# Designing a minibinder against a Roadblock/LC7 domain-containing protein

Target sequence: MSEINLNLDTVLDTLIKELGDGVYFILITSENGAVIKSHISEEFNKTSIGLNMSQLYELAEEISSDVGIHSPDFTIIHSDNFYIISVKVLNRVIILLTEDQVSFTKIFEIINNSIITN

Starting binder: SKIYIYIFYIINMKESGKSAEELRARNAAAARARGFPTELTEEQEAIYDEIEDYFKRVYGDDVVVNPLLIVIDV

Modelled complex:
């Protein structure tokens, strides 16, 4: 039986390379917000960010449950000239802080291309 | 200043058994029930359109991309 996994090193390294100065941090967390891999300066509180984004997903699921739609697939927070992008993929969450001119398509392509079938 | 929170749901129409129009109407009703906007500005529609275009290319015309938009005044 084929196993589908996200290659964490590949997705992190590719996002850094392809987004360059347009990305300020990247976290990869469990569904509960525990940080597994990171590209982030120590001035940010990665534990707090991971937990808060997990709580946002829980709220989004509560909002959607009343109308029979499934849990959310991703979120975008737009504030000032920044995006915080959170993408749920397999059993991981990828969280990015980016400039607000970043290509969502490029981010999704990188993530999708980092999914491997064993 | 304002913070815009987009929450996106990628819904397969065949799995849900609902048309695109019905899924969009349910999403708008959920937004209205919560006091969230049901109409997007031109800039917000551009974000939605890029995302919808991507997911329709990857998963075909059987998916609907539904946003919920939360606006927070800070």
């Amino acid at each position: 039986m084929s196993e589908i996994n996200l290659n964490l090193d590949t997705v992190l390294d590719t996002l850094i390379k392809e987004l360059g100065d347009g990305v300020y941090f990247i976290l990869i967390t469990s569904e509960n917000g525990a940080v597994i891999k990171s590209h982030i300066s120590e001035e940010f509180n990665k534990t707090s960010i991971g937990l808060n984004m997990s709580q946002l997903y829980e709220l989004a699921e509560e909002i959607s449950s009343d109308v029979g739609i499934h849990s959310p697939d991703f979120t975008i927070i737009h504030s000032d000239n920044f995006y915080i992008i959170s993408v749920k993929v397999l059993n991981r969450v990828i969280i990015l802080l980016t400039e607000d001119q970043v290509s969502f398509t490029k981010i999704f392509e990188i993530i999708n291309n980092s999914i491997i079938t064993n | 200043s304002k913070i815009y929170i987009y929450i996106f749901y990628i819904i397969n129409m065949k799995e849900s058994g609902k048309s695109a129009e019905e899924l969009r109407a349910r999403n708008a009703a959920a937004a209205r029930a919560r006091g969230f906007p049901t109409e997007l500005t031109e800039e917000q529609e551009a974000i939605y359109d890029e995302i919808e275009d991507y997911f329709k290319r990857v998963y075909g015309d059987d998916v609907v991309v539904n946003p919920l938009l939360i606006v927070i005044d800070v």

All structures and binding effects described here come from computational prediction rather than measurement.

## The paired strands and flanking helices

Round 1. What does Phe8Tyr/Phe55Ile do to the starting binder, the first parent? Binder Phe8, in strand 1, lies against target Phe74 and Ile76; Phe55, in helix 2, meets target Phe74 and Phe108.

Result: The pair is expected to reduce affinity greatly. Tyr8 keeps the packing and backbone hydrogen bonds, but Ile55 loses steady contact, suggesting a poorly filled aromatic patch.

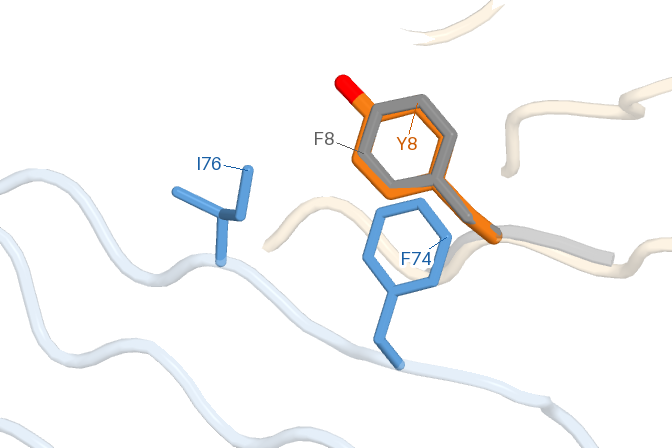
Phe8Tyr beside target Phe74 and Ile76, with the old side chain gray, the new one orange and target residues blue. Here and below, any dashes link polar atoms that lie close in one sampled model; some don't hold up in repeat predictions, and the text doesn't count them.

Round 2. How does Ile10Arg/Glu50Trp fare? Binder Ile10, in strand 1, touches target Asp73 and Phe74; Glu50, in helix 2, hydrogen-bonds to the backbone of target Phe104 and Thr105.

Result: It scores far below the parent. Arg10 forms a salt bridge with target Asp73 and Trp50 reaches target Phe108, but these probably cannot replace the backbone hydrogen bonds lost at both positions.

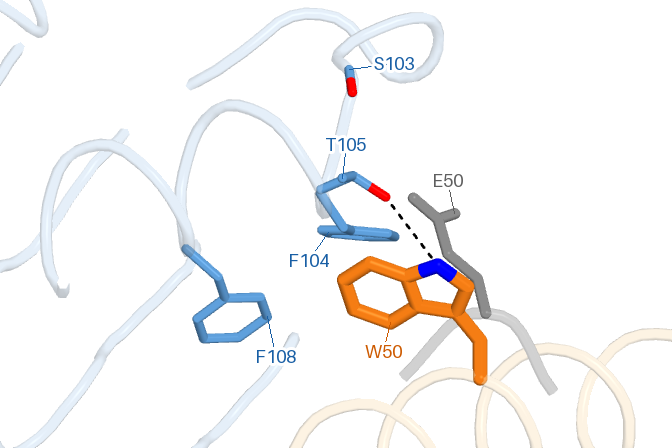
Glu50Trp with target Ser103, Phe104, Thr105 and Phe108.

Round 3. What follows from Arg57Trp/Leu68Val? Binder Arg57, in helix 2, grazes target Thr105; Leu68, in strand 2, rests on target Ile63.

Result: Predicted affinity hardly changes. Trp57 finds no lasting contact, while Val68 still reaches target Ile63, so a smaller hydrophobic side chain seems adequate there.

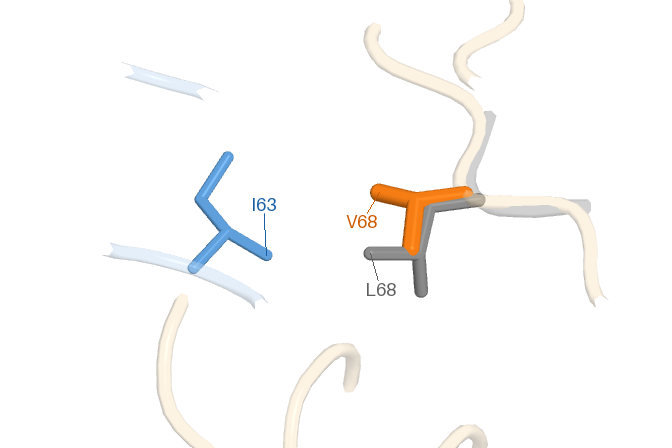
Leu68Val beside target Ile63.

Round 4. What about Arg34Tyr/Leu68Gly? Both binder residues touch target Ile63, and Arg34, in helix 1, also bonds to the backbone of target Glu62 and forms a salt bridge with Asp66.

Result: The design scores far below the parent. Tyr34 contacts target Ile63, Asp66 and Val67, with a hydrogen bond replacing the salt bridge. Gly68 loses contact and may also loosen its strand, though neither substitution is tested alone.

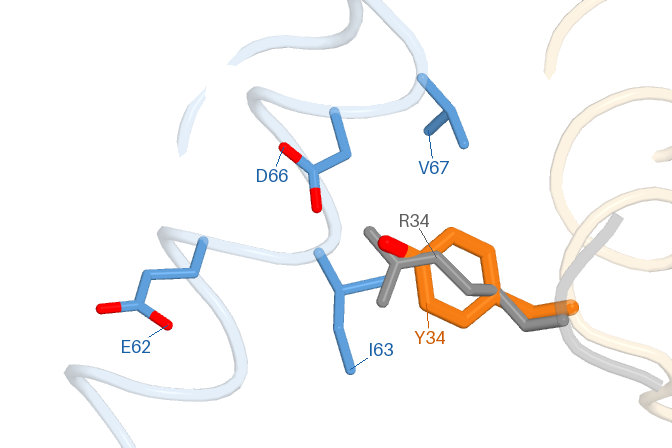
Arg34Tyr with target Glu62, Ile63, Asp66 and Val67.

Round 5. How does Arg26Ala/Ile51Val compare? Binder Arg26, in helix 1, hydrogen-bonds to the backbone of target Val67; Ile51, in helix 2, sits among target Phe74, Phe104 and Phe108.

Result: It scores about level with the parent. Ala26 only brushes target Val67, Val51 keeps target Phe74 and Phe108, and binder Ile10 slips off Phe74. The lost contacts appear dispensable here.

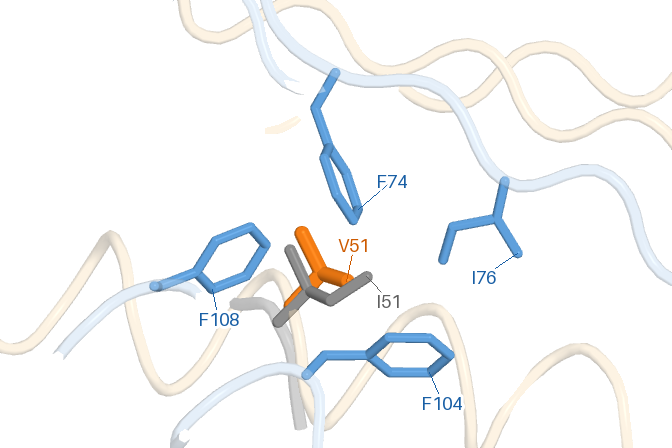
Ile51Val among target Phe74, Ile76, Phe104 and Phe108.

Round 6. What is the effect of Lys2Tyr/Tyr54Glu? Binder Lys2, in strand 1, skims target His78 and Ser79; Tyr54, in helix 2, covers target Thr105, Phe108 and Glu109.

Result: These substitutions are expected to reduce affinity sharply. Tyr2 stays peripheral, while Glu54 retains only target Thr105 and loses a hydrogen bond to the Phe108 backbone. Lost ring packing is a likely cause, perhaps alongside repulsion from target Glu109.

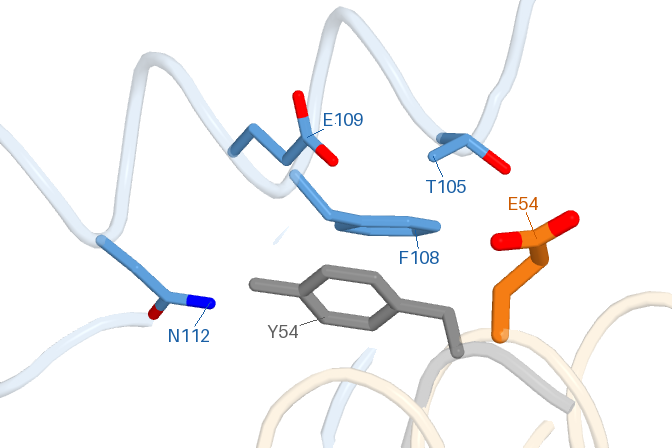
Tyr54Glu with target Thr105, Phe108, Glu109 and Asn112.

Round 7. What happens with Ile10Asn/Ile11Ser in strand 1? Binder Ile10 lies against target Asp73 and Phe74, and Ile11 against Ile69 in a target loop.

Result: The variant scores below the parent. Asn10 holds target Asp73 but loses Phe74 and a backbone hydrogen bond to His70; Ser11 has no stable partner. Small polar side chains probably cover this surface poorly.

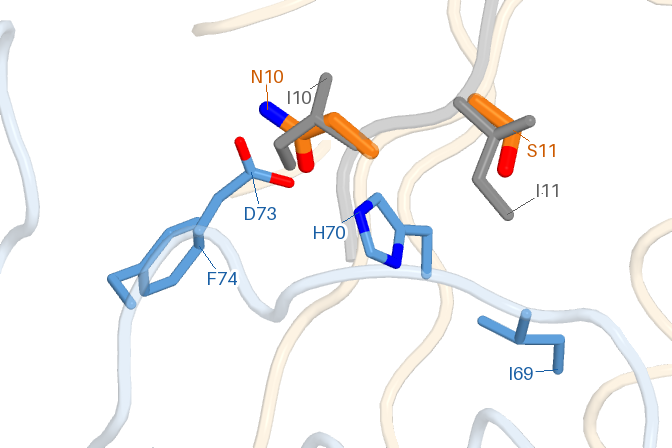
Ile10Asn/Ile11Ser with target Ile69, His70, Asp73 and Phe74.

Round 8. How does the binder respond to Phe8Arg/Ile47Phe? Its Phe8 contacts target Phe74 and Ile76; Ile47, in helix 2, contacts target Tyr83 and Phe104.

Result: It scores far below the parent, and its placement is too uncertain to assign contacts. Burying a charge at position 8 or crowding position 47 could be responsible.

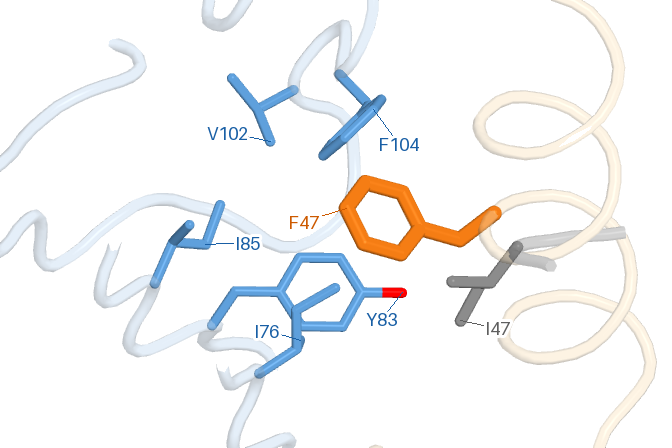
Ile47Phe near target Ile76, Tyr83 and Phe104.

## Around target Asp66, Val67 and the strand ends

Round 9. What does Ala33Lys/Asn66Leu do? Neither binder Ala33, in helix 1, nor Asn66, in strand 2, touches the target consistently.

Result: The pair is expected to enhance affinity and joins the parent. Lys33 forms a salt bridge with target Asp66, Leu66 brushes target Val67, and binder Arg26 now leans on that valine. Charge pairing is a plausible contributor, though its share is not isolated.

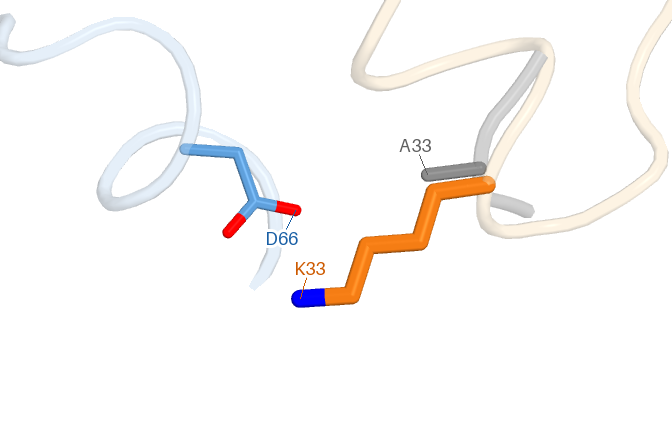
Ala33Lys beside target Asp66.

Round 10. What comes of Ile10Trp/Lys33Met? Binder Ile10 meets target Asp73 and Phe74, while Lys33 pairs with target Asp66.

Result: This design scores far below the parent. Trp10 keeps target Asp73 but not Phe74, and uncharged Met33 gives up the salt bridge. Binder Tyr9 also loses its hydrogen bond to target Ala60, so several losses may add up.

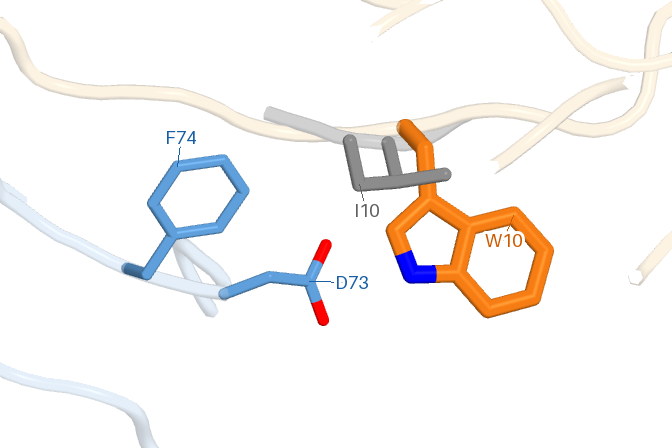
Ile10Trp with target Asp73 and Phe74.

Round 11. How does Leu23Phe/Glu43Arg fare? Binder Leu23, in helix 1, and Glu43, in helix 2, only graze target Val67 and His78, respectively.

Result: The substitutions are expected to reduce affinity. Phe23 now settles against target Ile69 and Arg43 against His78, added contacts that do not explain the outcome.

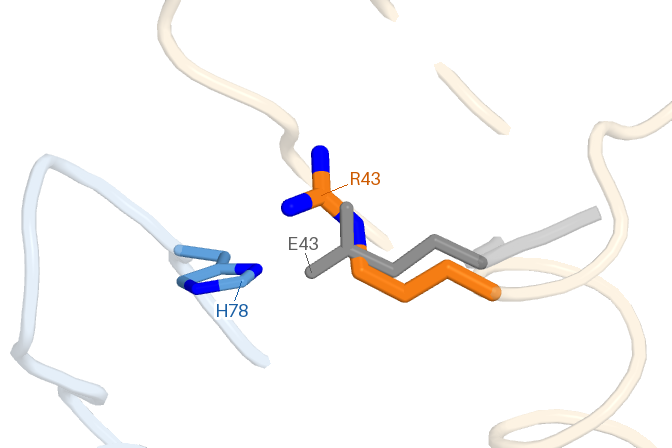
Glu43Arg beside target His78.

Round 12. What about Arg26Lys/Pro67Val? Binder Arg26 rests on target Val67; binder Pro67, in strand 2, has no regular target contact.

Result: The design scores above the parent and replaces it. Contacts offer no explanation, since Lys26 scarcely reaches the target and the new valine gains no partner. Valine generally suits strands better than proline, so it may steady the binder's fold.

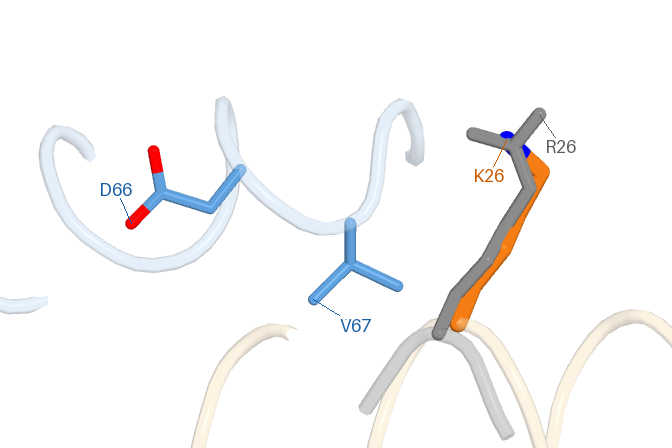
Arg26Lys near target Asp66 and Val67.

Round 13. What follows from Lys2Glu/Lys18Gln? Binder Lys2 lightly touches target His78 and Ser79; Lys18, in a loop, makes no persistent contact.

Result: Expected affinity stays about the same. Both new residues remain peripheral, which probably explains why the changes in charge are tolerated.

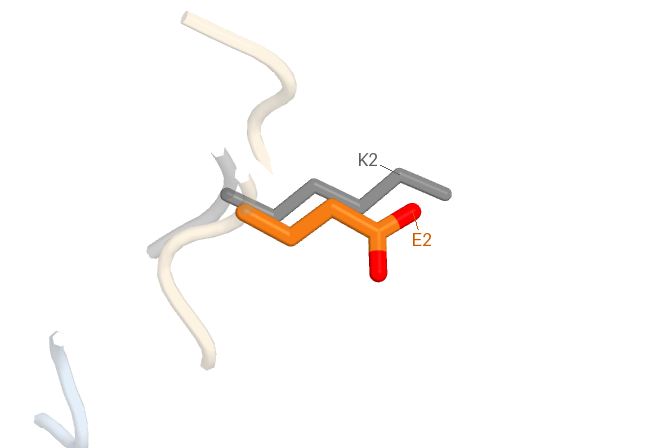
Lys2Glu, with no target residue near enough to draw.

## The target's helical faces and central strands

Round 14. How does Ala30Phe/Ile47Met compare? Binder Ala30, in helix 1, touches target Val67; Ile47 touches target Tyr83 and Phe104.

Result: It scores roughly even with the parent and is not kept. Phe30 spreads over target Ile63, Asp66 and Val67, Met47 trades target Tyr83 for Ile76, and binder Arg34 leaves Ile63. Gains and losses may cancel.

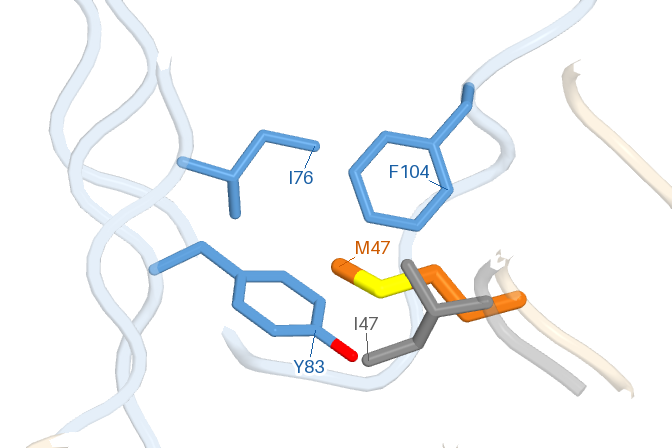
Ile47Met with target Ile76, Tyr83 and Phe104.

Round 15. What does Ile3Thr/Ile10Arg do to strand 1? Binder Ile3 skims target Ile77, His78 and Ser79; Ile10 lies against target Asp73 and Phe74.

Result: The pair is expected to reduce affinity. Thr3 hydrogen-bonds to target Ser79, while Arg10 forms a salt bridge with target Asp73 but loses His70 and Phe74. The new polar bonds apparently do not make up for isoleucine's fit.

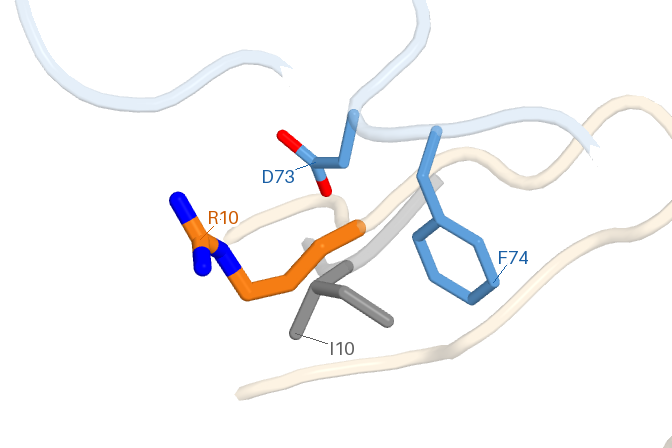
Ile10Arg with target Asp73 and Phe74.

Round 16. What happens with Lys26His/Tyr54Gln? Binder Lys26 brushes target Val67, and Tyr54 spans target Thr105, Phe108 and Glu109.

Result: The variant scores below the parent. His26 remains marginal, and Gln54 reaches only target Thr105. Neutral glutamine loses the same packing as glutamate in round 6, suggesting that the missing ring matters regardless of charge.

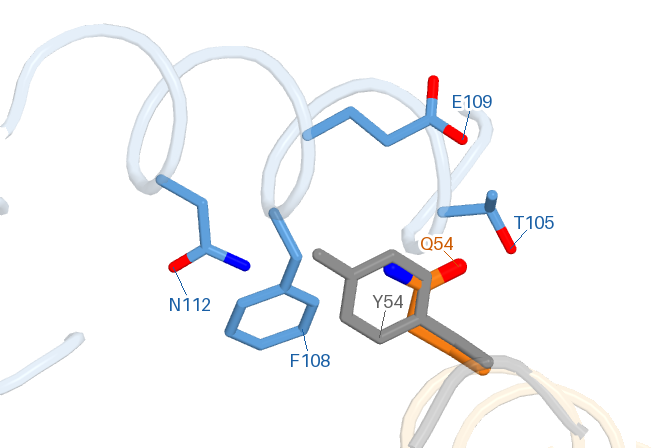
Tyr54Gln with target Thr105, Phe108, Glu109 and Asn112.

Round 17. What is the effect of Arg34Leu/Phe36Leu? Binder Arg34 and loop residue Phe36 both contact target Ile63, and Arg34 pairs with target Asp66.

Result: Predicted affinity is essentially unchanged, and the parent stays. Leu34 shifts to target Val67 and Leu36 loses steady contact. Binder Lys33, absent in round 4, may be enough to satisfy target Asp66.

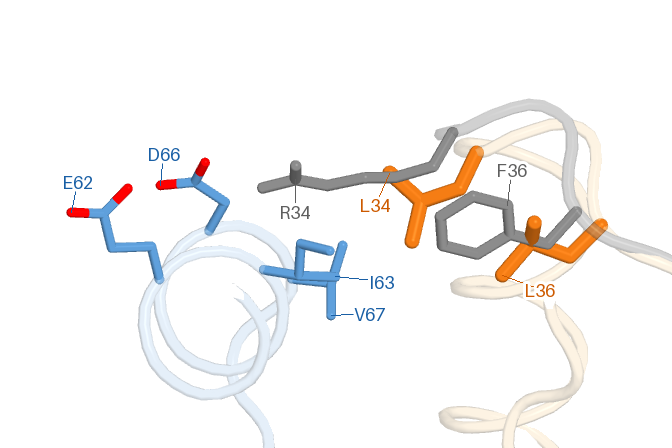
Arg34Leu/Phe36Leu with target Glu62, Ile63, Asp66 and Val67.

Round 18. How does Asn27Ala/Leu68Phe fare? Binder Asn27, in helix 1, grazes target Val67; Leu68 rests on target Ile63.

Result: It scores above the parent and is adopted. Ala27 remains marginal, while Phe68 spans target Ile63 and Val67. Binder Tyr9 gains contact with target His70 and a hydrogen bond to the Ser64 backbone, and binder Arg34 moves from target Ile63 to Glu62. Broader hydrophobic coverage is a likely reason, consistent with the valine and glycine variants at position 68, though each comes with a second substitution.

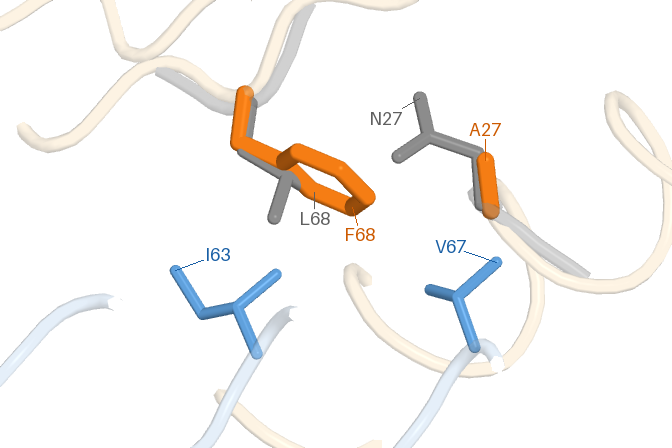
Asn27Ala/Leu68Phe with target Ile63 and Val67.

## The whole interface

The best design is that of round 18, which carries Arg26Lys/Asn27Ala/Ala33Lys/Asn66Leu/Pro67Val/Leu68Phe. It scores far above the starting binder, and its interface is predicted with confidence.

Final binder: SKIYIYIFYIINMKESGKSAEELRAKAAAAARKRGFPTELTEEQEAIYDEIEDYFKRVYGDDVVVLVFLIVIDV

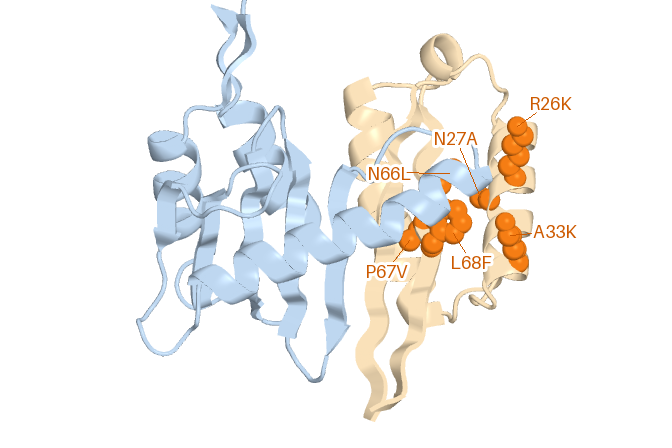
The final complex, with the target pale blue, the binder pale orange and side chains that differ from the start as orange spheres.

The predictions favor a binder strand that pairs with the target's Asp73 to His78 segment through the backbones of binder Tyr4, Tyr6 and Phe8. Hydrophobic Ile5, Ile7, Ile10 and Ile11 and the hydrogen-bonding ring of Tyr9 support it. On one side, binder Ile47, Ile51 and the aromatic Tyr54 and Phe55 cover target Phe74, Phe104 and Phe108, while binder Glu50 bonds to the nearby backbone. On the other, the favored binder has a large hydrophobic residue at position 68 over target Ile63 and Val67, and a positive charge, such as Lys33, near target Asp66.

Because the substitutions come in pairs, these preferences are inferences. The predictions argue against replacing binder Ile10 with polar or bulky residues, removing the rings at 54 and 55, or placing arginine at 8, tryptophan at 50 or glycine at 68. They favor keeping the paired strand and aromatic patch intact while refining the surface that faces target Ile63, Asp66 and Val67.